Q: The target is single-stranded DNA-binding protein, with this sequence: MALFSVNYEAAEQFSSIEDGTYEVVVAQAEQSASQSGTDFLDIRLKIRDDFQQKFRNNLIFDKVWINKQTLQYPEWALQRYSKAVKIPEGVEVNTIEQFLGLITGKTLKVTVKNEQSEYNGKTYDNLNIKKMEQSELPAYSGTVSSGPAQTKDDNLDLPF

The starting design is a 93-residue minibinder: SREAIEEMADELYDKMMTISNLLQELRELEGMEGREEYEELVDGARDFIQLINQNIDEYSAGPEDDMRDFYNLMMRKFYKLRARIEKYLRENR

Predicted complex (target, then binder):
Amino acid sequence: MALFSVNYEAAEQFSSIEDGTYEVVVAQAEQSASQSGTDFLDIRLKIRDDFQQKFRNNLIFDKVWINKQTLQYPEWALQRYSKAVKIPEGVEVNTIEQFLGLITGKTLKVTVKNEQSEYNGKTYDNLNIKKMEQSELPAYSGTVSSGPAQTKDDNLDLPF
Amino acid sequence: SREAIEEMADELYDKMMTISNLLQELRELEGMEGREEYEELVDGARDFIQLINQNIDEYSAGPEDDMRDFYNLMMRKFYKLRARIEKYLRENR
Repeated sequence: MALFSVNYEAAEQFSSIEDGTYEVVVAQAEQSASQSGTDFLDIRLKIRDDFQQKFRNNLIFDKVWINKQTLQYPEWALQRYSKAVKIPEGVEVNTIEQFLGLITGKTLKVTVKNEQSEYNGKTYDNLNIKKMEQSELPAYSGTVSSGPAQTKDDNLDLPF
Repeated sequence: SREAIEEMADELYDKMMTISNLLQELRELEGMEGREEYEELVDGARDFIQLINQNIDEYSAGPEDDMRDFYNLMMRKFYKLRARIEKYLRENR
């Protein structure tokens, strides 16, 4: 059998996402650590496949690093996600595990831009998330990863 | 060397957190939404953080010279950005 069949859509799934506004779902939101042991939130936003969009199923990656001095994640980042995925005003989020559970599977609208910096003849690329806004589409009808962290109560607080 | 690469990475993480703390202070200012310079500084802070997020693993795993060039780029951006944000905070608190 062949090793694989050439599939151009699969290749586009790994190509650079173009500047634009996309409806995404939080496909993964987990605590992780770098090789040096610094904790971060590994958040992967999937361009939804349940509506017509370019780059469907491609991932937009975000990392939220822990503050090594306070051992807490930056509030501005948590609030940005909370508003965008429509966690109700006034809800108290008591743990990072609760936060991650609340945002997983939720939808939002992101505006991204490819930007470059140059130094010493080298180009440094990044895909900047310029805006996070509340989604304008119905809830995601597809499947998100159940994640590697299956706990006894991983379905808590899913009334949204 | 591996030690030099790790030291540069640690400094970049520290600088990223400094910018993150300043961004938190910016967002605590009331009545600033929509002002041109405020929005530029907020965007600049987020862009700084994302540039590190998207490149630091690659350059930490590569040759020291490549990491040093990335480190020098980010340090140049850091000092300019920090100075602008700190001035804005002093003038608008």

Where do the two meet?

A: The binder's first helix lies against the target's Trp65 and Trp76. Its second helix also reaches these tryptophans and runs along target strands bearing Lys63 and Tyr124 through Lys130. Its third meets the target's Ser117, Tyr119, Asn120, Lys122 and Tyr124. All structures and binding effects here come from computation, not measurement.

Q: The binder's Asn55, in helix 2, only grazes the target's Asp125. How does predicted affinity change with Asn55→Ile?

A: It falls sharply, and the candidate cannot be placed reliably on the target. Isoleucine removes a polar amide and branches close to the backbone, either of which might matter, but so faint a contact does not explain the loss.

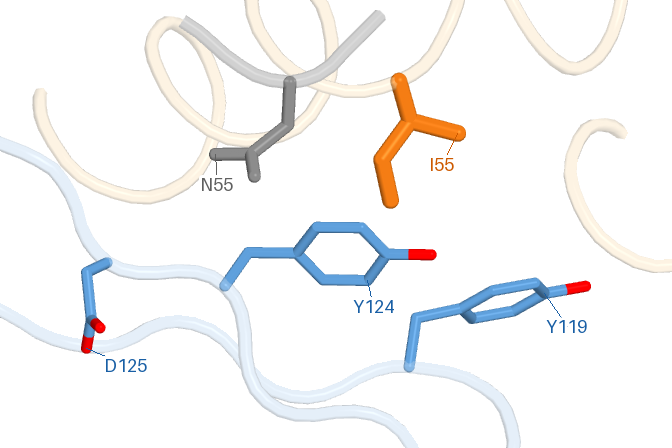
Asn55→Ile, with the old side chain gray, the new one orange, and the target's Tyr119, Tyr124 and Asp125 blue. Only one of the repeated predictions is pictured each time, with dashes for its possible hydrogen bonds; the text goes by what most predictions agree on, which may be fewer bonds.

Q: The binder's Asn53, in the same helix, rests against the target's Lys63 and hydrogen-bonds to its backbone and to Trp65. Is Asn53→Trp likely to hurt the interaction?

A: Yes, it is predicted to hurt badly, leaving no clear binding arrangement. A small amide can both donate and accept hydrogen bonds, and a bulky indole probably cannot reproduce that bridge in the same space.

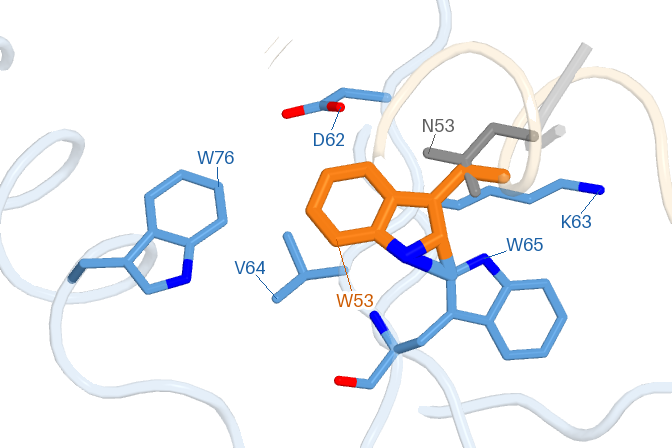
Asn53→Trp beside the target's Lys63, Trp65 and Trp76.

Q: Also in helix 2, Gln50 lies against the target's Asn128 and Ile129, hydrogen-bonding to the latter's backbone, while Asp57 forms a salt bridge with the target's Lys63. Is binding better with Gln50→Val/Asp57→Glu?

A: No, predicted binding is far worse, and the complex is uncertain. Valine's side chain cannot make the hydrogen bond, and glutamate keeps the charge but may hold it too far out. Either substitution, or both, could be responsible.

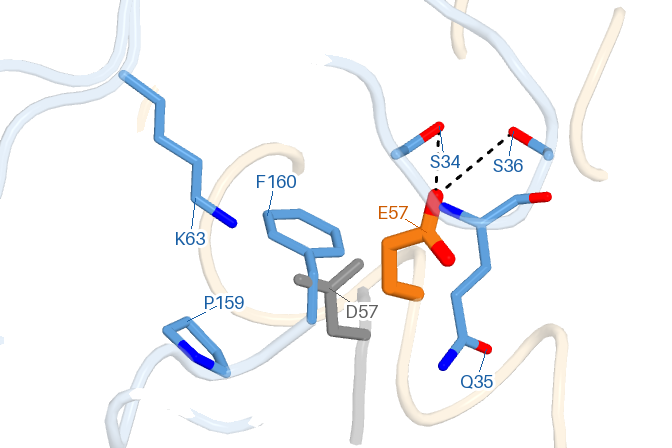
Asp57→Glu near the target's Ser34, Gln35, Ser36 and Lys63.

Q: The binder's Asp47, in helix 2, hydrogen-bonds to the target's Asn128 and pairs with Lys130, though it sits near the like-charged Glu115. Would Asp47→Ser/Asn53→Tyr, which also alters the bridge to Lys63 and Trp65, bind better or worse than the running best?

A: Far worse in the predictions, with no dependable placement. Serine gives up the salt bridge, and tyrosine may crowd position 53 as tryptophan seems to, but their effects cannot be separated.

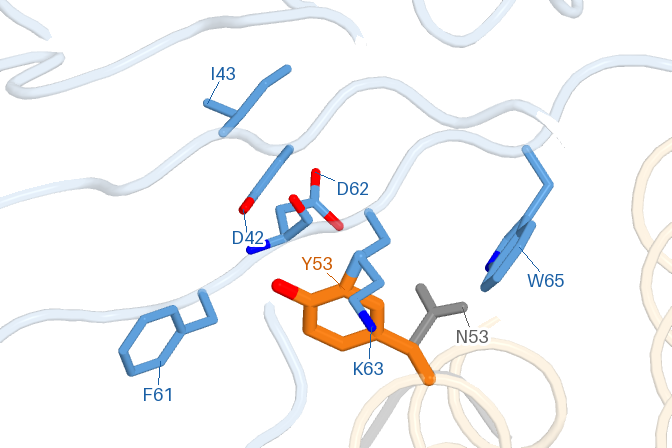
Asn53→Tyr with the target's Phe61, Asp62, Lys63 and Trp65.

Q: The binder's Leu51, midway along helix 2, leans on the target's Asn126. Is Leu51→Pro a gain or a loss?

A: Seemingly neither, as predicted binding is about the same. Proline just brushes the target's Asn128. The binder's Gln54 leaves Asn126 and trades its hydrogen bond to the target's Leu127 backbone for one to the Phe61 backbone. The binder's Tyr13 and Asn53 gain packing against the target's Lys68 and Trp65, respectively. Proline usually strains a helix, so these shifts may be compensating. The substitution is not kept.

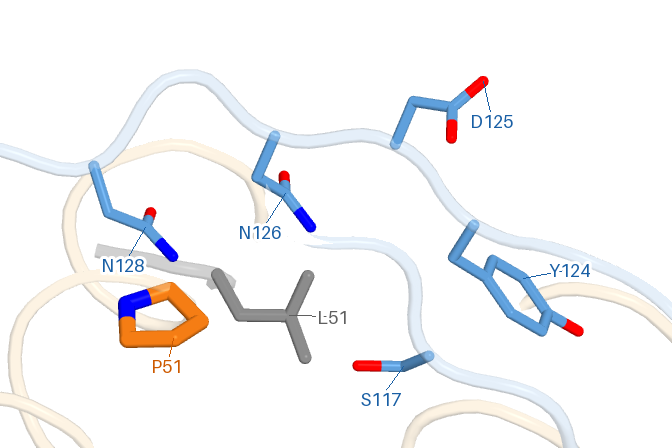
Leu51→Pro near the target's Tyr124, Asn126 and Asn128.

Q: In helix 1, Ser20 hydrogen-bonds to the target's Trp76 through both side chain and backbone. Say the binder carries Ser20→Met. Gain, loss or no real change?

A: No real change is predicted. Methionine settles against the target's Trp65 and Pro74. The binder's Asp14 gains a salt bridge to the target's Lys68, and its Met17 reaches Ile66 and Lys68. However, the binder's hydrogen bonds to Trp76 from positions 20 and 24 disappear, as does the packing of its Arg46 against Trp76 and Arg80. The gains and losses plausibly cancel, and serine stays.

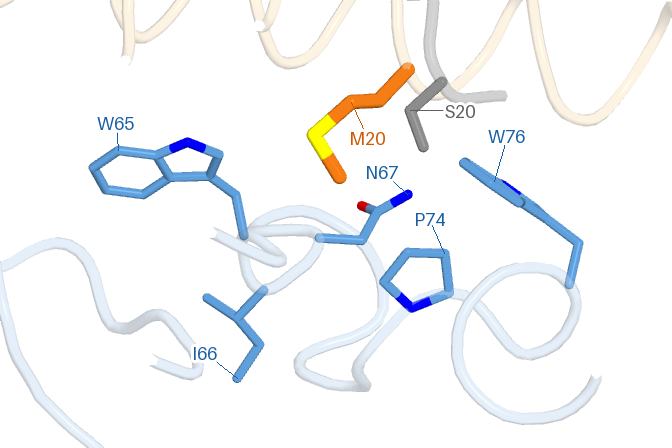
Ser20→Met among the target's Trp65, Pro74 and Trp76.

Q: Back at the binder's Asn55, with its glancing contact to the target's Asp125, what does Asn55→Asp do to predicted affinity?

A: It drops steeply, and no trustworthy complex emerges. Repulsion from Asp125 is possible, but cannot account for isoleucine's result. The two candidates together suggest that the neutral amide itself matters.

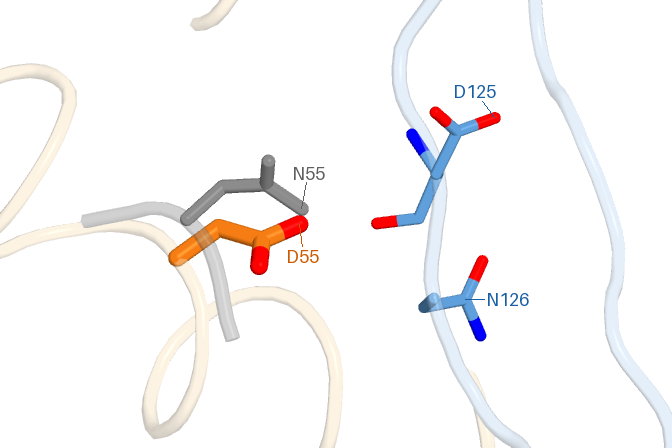
Asn55→Asp, laid onto the earlier design's pose, beside the target's Asp125 and Asn126.

Q: In helix 3, Asp69 sits against the target's Tyr119, Asn120 and Lys122, with a hydrogen bond to Asn120 and a salt bridge to Lys122. Is Asp69→Ile likely to weaken binding?

A: Yes, severely, according to the predictions, and the binder's position becomes unclear. A hydrocarbon side chain can make neither polar interaction, which probably leaves this target loop without a suitable partner.

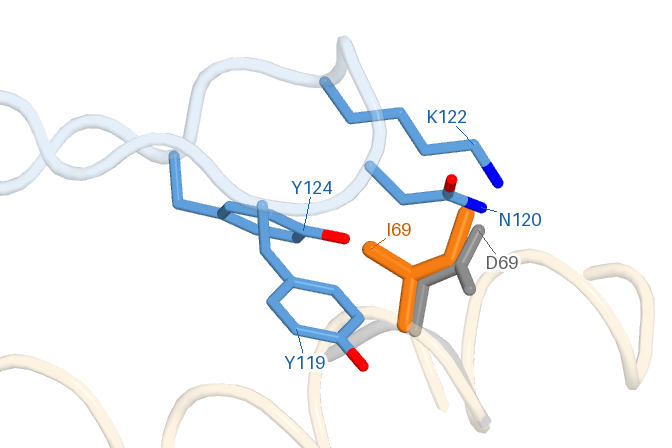
Asp69→Ile, overlaid on the earlier design's pose, with the target's Tyr119, Asn120 and Lys122.

Q: Does the binder do better with Asp69→Val, replacing that same loop contact?

A: No, its computed binding is far worse than the running best, again without a settled complex. Valine is smaller than isoleucine, so lost charge and hydrogen bonding look a likelier shared cause than bulk. Both also suit helices imperfectly because they branch near the backbone.

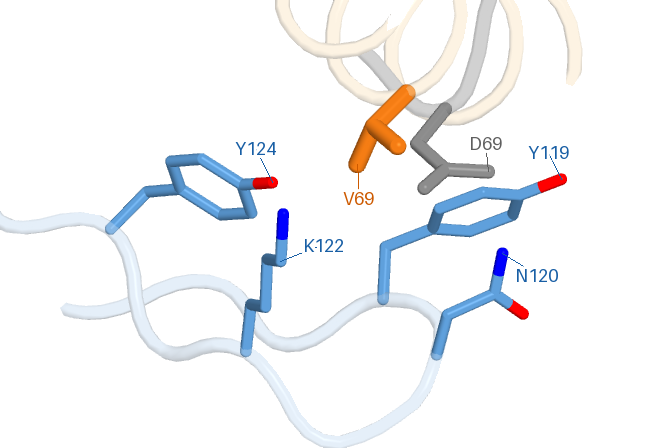
Asp69→Val facing the target's Tyr119, Asn120 and Lys122.

Q: One turn along helix 3, Leu73 nestles against the target's Ser117, Tyr119 and Tyr124. Would Leu73→Val bind better or worse than the running best?

A: It is predicted to bind worse, though the loss is less drastic than those at position 69. Its contacts cannot be assigned reliably, but valine may be too short to cover both tyrosines. The starting design remains the running best.

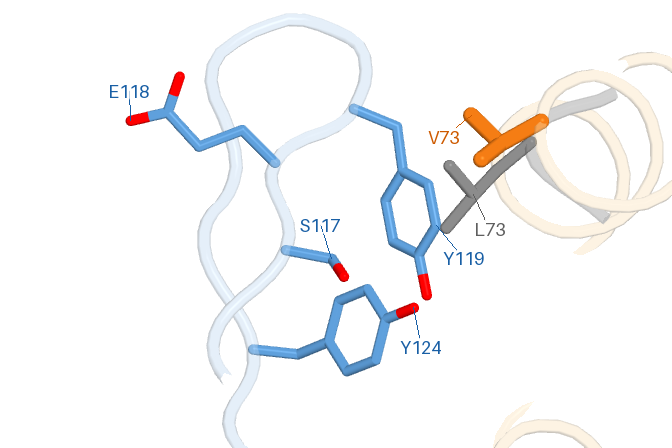
Leu73→Val beside the target's Ser117, Tyr119 and Tyr124.

Q: The binder's Tyr59, late in helix 2, rests on the target's Tyr124. Is Tyr59→Lys a gain or a loss?

A: A predicted gain, making this candidate the running best. Lysine still lies against Tyr124, presumably using its hydrocarbon stem, so a ring seems unnecessary here. The unchanged contact does not explain the improvement.

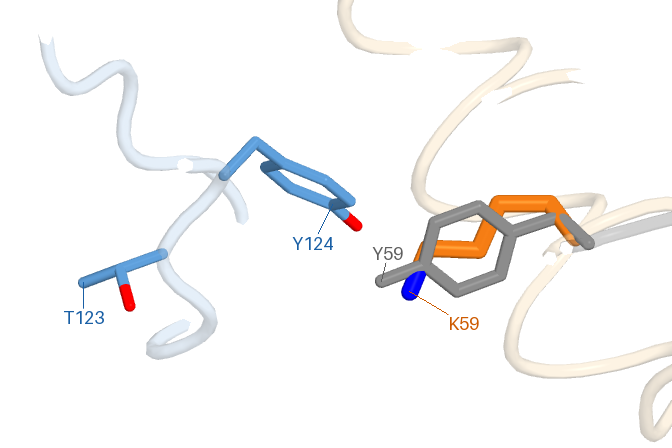
Tyr59→Lys next to the target's Thr123 and Tyr124.

Q: In helix 1, Met16 touches the target's Trp65. Say Met16→Phe is added to the Lys59 design. Gain, loss or no real change?

A: A large predicted loss, with no well-defined fit. Methionine can bend around an indole, whereas a rigid phenyl ring may clash with it or with the binder's own helices.

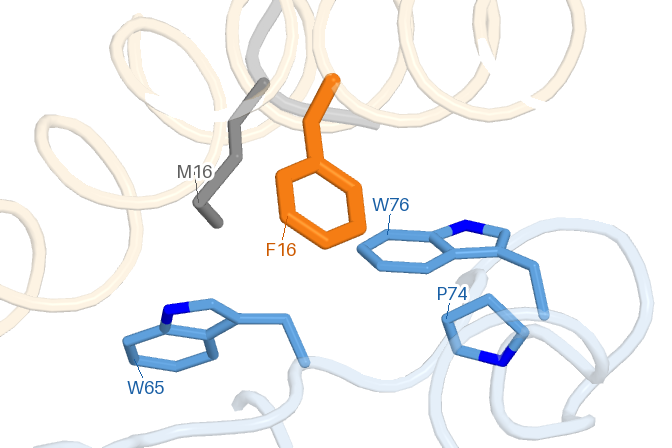
Met16→Phe near the target's Trp65, Pro74 and Trp76.

Q: Its neighbour in the binder, Met17, contacts the target's Trp65 and Asn67. How does predicted affinity respond to Met17→Leu?

A: It falls a long way, and the binding geometry is unresolved. Leucine is also hydrophobic, but shorter and branched, so reach and shape probably matter here. Both methionines stay.

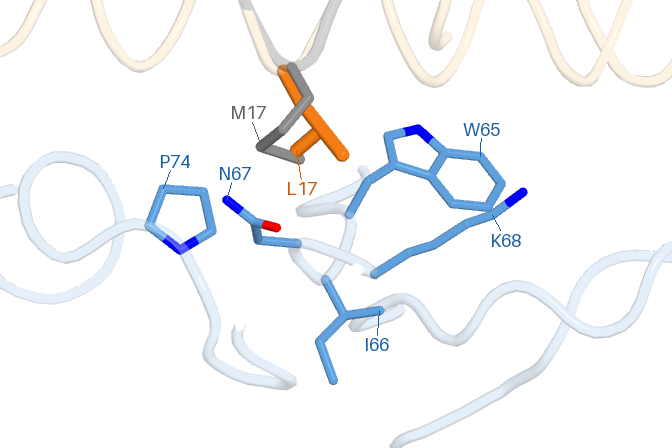
Met17→Leu with the target's Trp65, Asn67 and Pro74.

Q: Further along helix 1, Arg27 only skims the target's Trp76. Is Arg27→Leu likely to hurt?

A: No, it is predicted to help greatly. Leucine packs against Trp76, while the binder's Arg46 loses its contact with that ring. A compact nonpolar side chain probably covers the indole better than a long, charged one. The running best now carries Leu27 and Lys59.

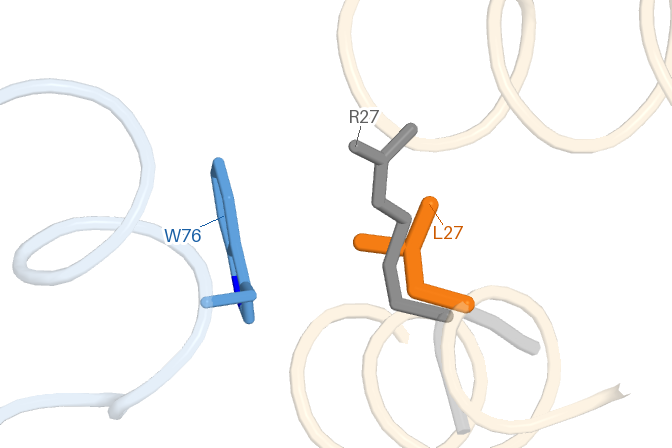
Arg27→Leu beside the target's Trp76.

Q: In that design's helix 2, Arg46 lies against the target's Arg80, bringing positive charges together, and Ile52 has no lasting contact with the target. Is binding better with Arg46→Leu/Ile52→Tyr?

A: Yes, far better in the predictions, and both substitutions are kept. Leu46 packs against the target's Trp76 and Arg80, and Tyr52 reaches its Trp65. The binder's Tyr13 trades contact with Trp65 for a hydrogen bond to the target's Lys68 backbone. The binder's Ser20 gains a backbone hydrogen bond to Trp76, and its Leu51 leaves Asn126. Relief of repulsion and fuller coverage of the tryptophans are both plausible causes, but neither substitution can be credited alone.

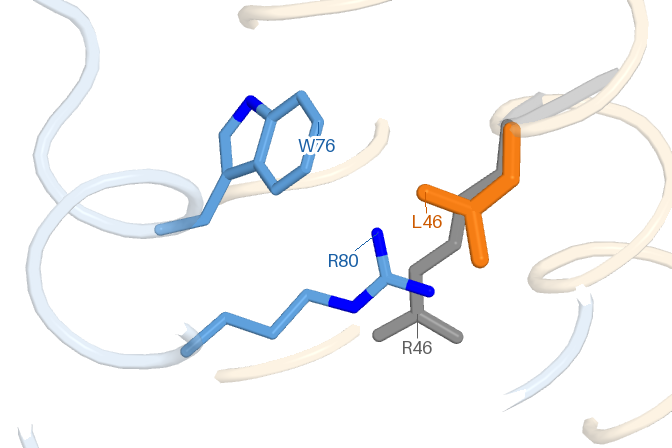
Arg46→Leu with the target's Trp76 and Arg80.

Q: Which candidate is best overall?

A: The one carrying Arg27→Leu/Arg46→Leu/Ile52→Tyr/Tyr59→Lys. It has a well-defined modelled interface and is predicted to bind far better than the start. Its sequence is: SREAIEEMADELYDKMMTISNLLQELLELEGMEGREEYEELVDGALDFIQLYNQNIDEKSAGPEDDMRDFYNLMMRKFYKLRARIEKYLRENR

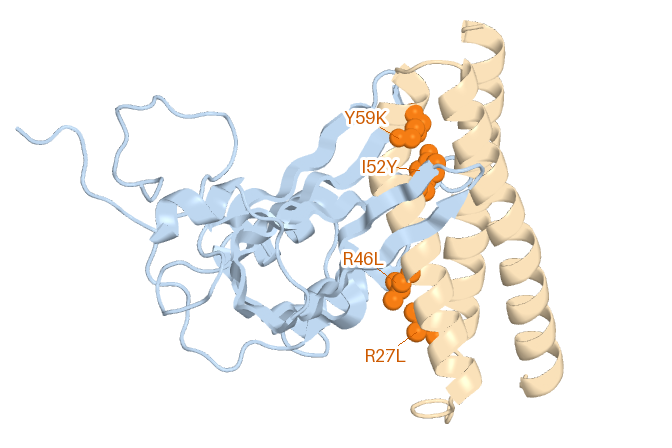
The whole final complex, with the target pale blue, the binder pale orange, and side chains that differ from the start as orange spheres.

Q: What does this target want from a binder?

A: The predictions favor nonpolar cover for its two tryptophans. The binder's Leu23, Leu27, Leu46 and Ile49 gather around Trp76, while flexible Met16 and Met17 join Tyr52 at Trp65. At the target's tyrosines, they favor leucine over valine at binder position 73 and lysine over tyrosine at 59.

They also favor closely matched polar groups. The binder's Gln50 and Asn53 hydrogen-bond to the backbone of target strands, and its Asn55 bonds to the target's Asn126 in the final model. Binder aspartates 47, 57 and 69 pair with the target's Lys130, Lys63 and Lys122, although the evidence at 47, 50 and 57 comes only from paired substitutions. Binder positions 20 and 51 each tolerate one quite different residue.

On the binder, the predictions argue against arginine beside the target's Trp76 and Arg80, large rings at 16 or 53, leucine at 17, branched hydrophobic residues at 69, and giving up the neutral amide at 55.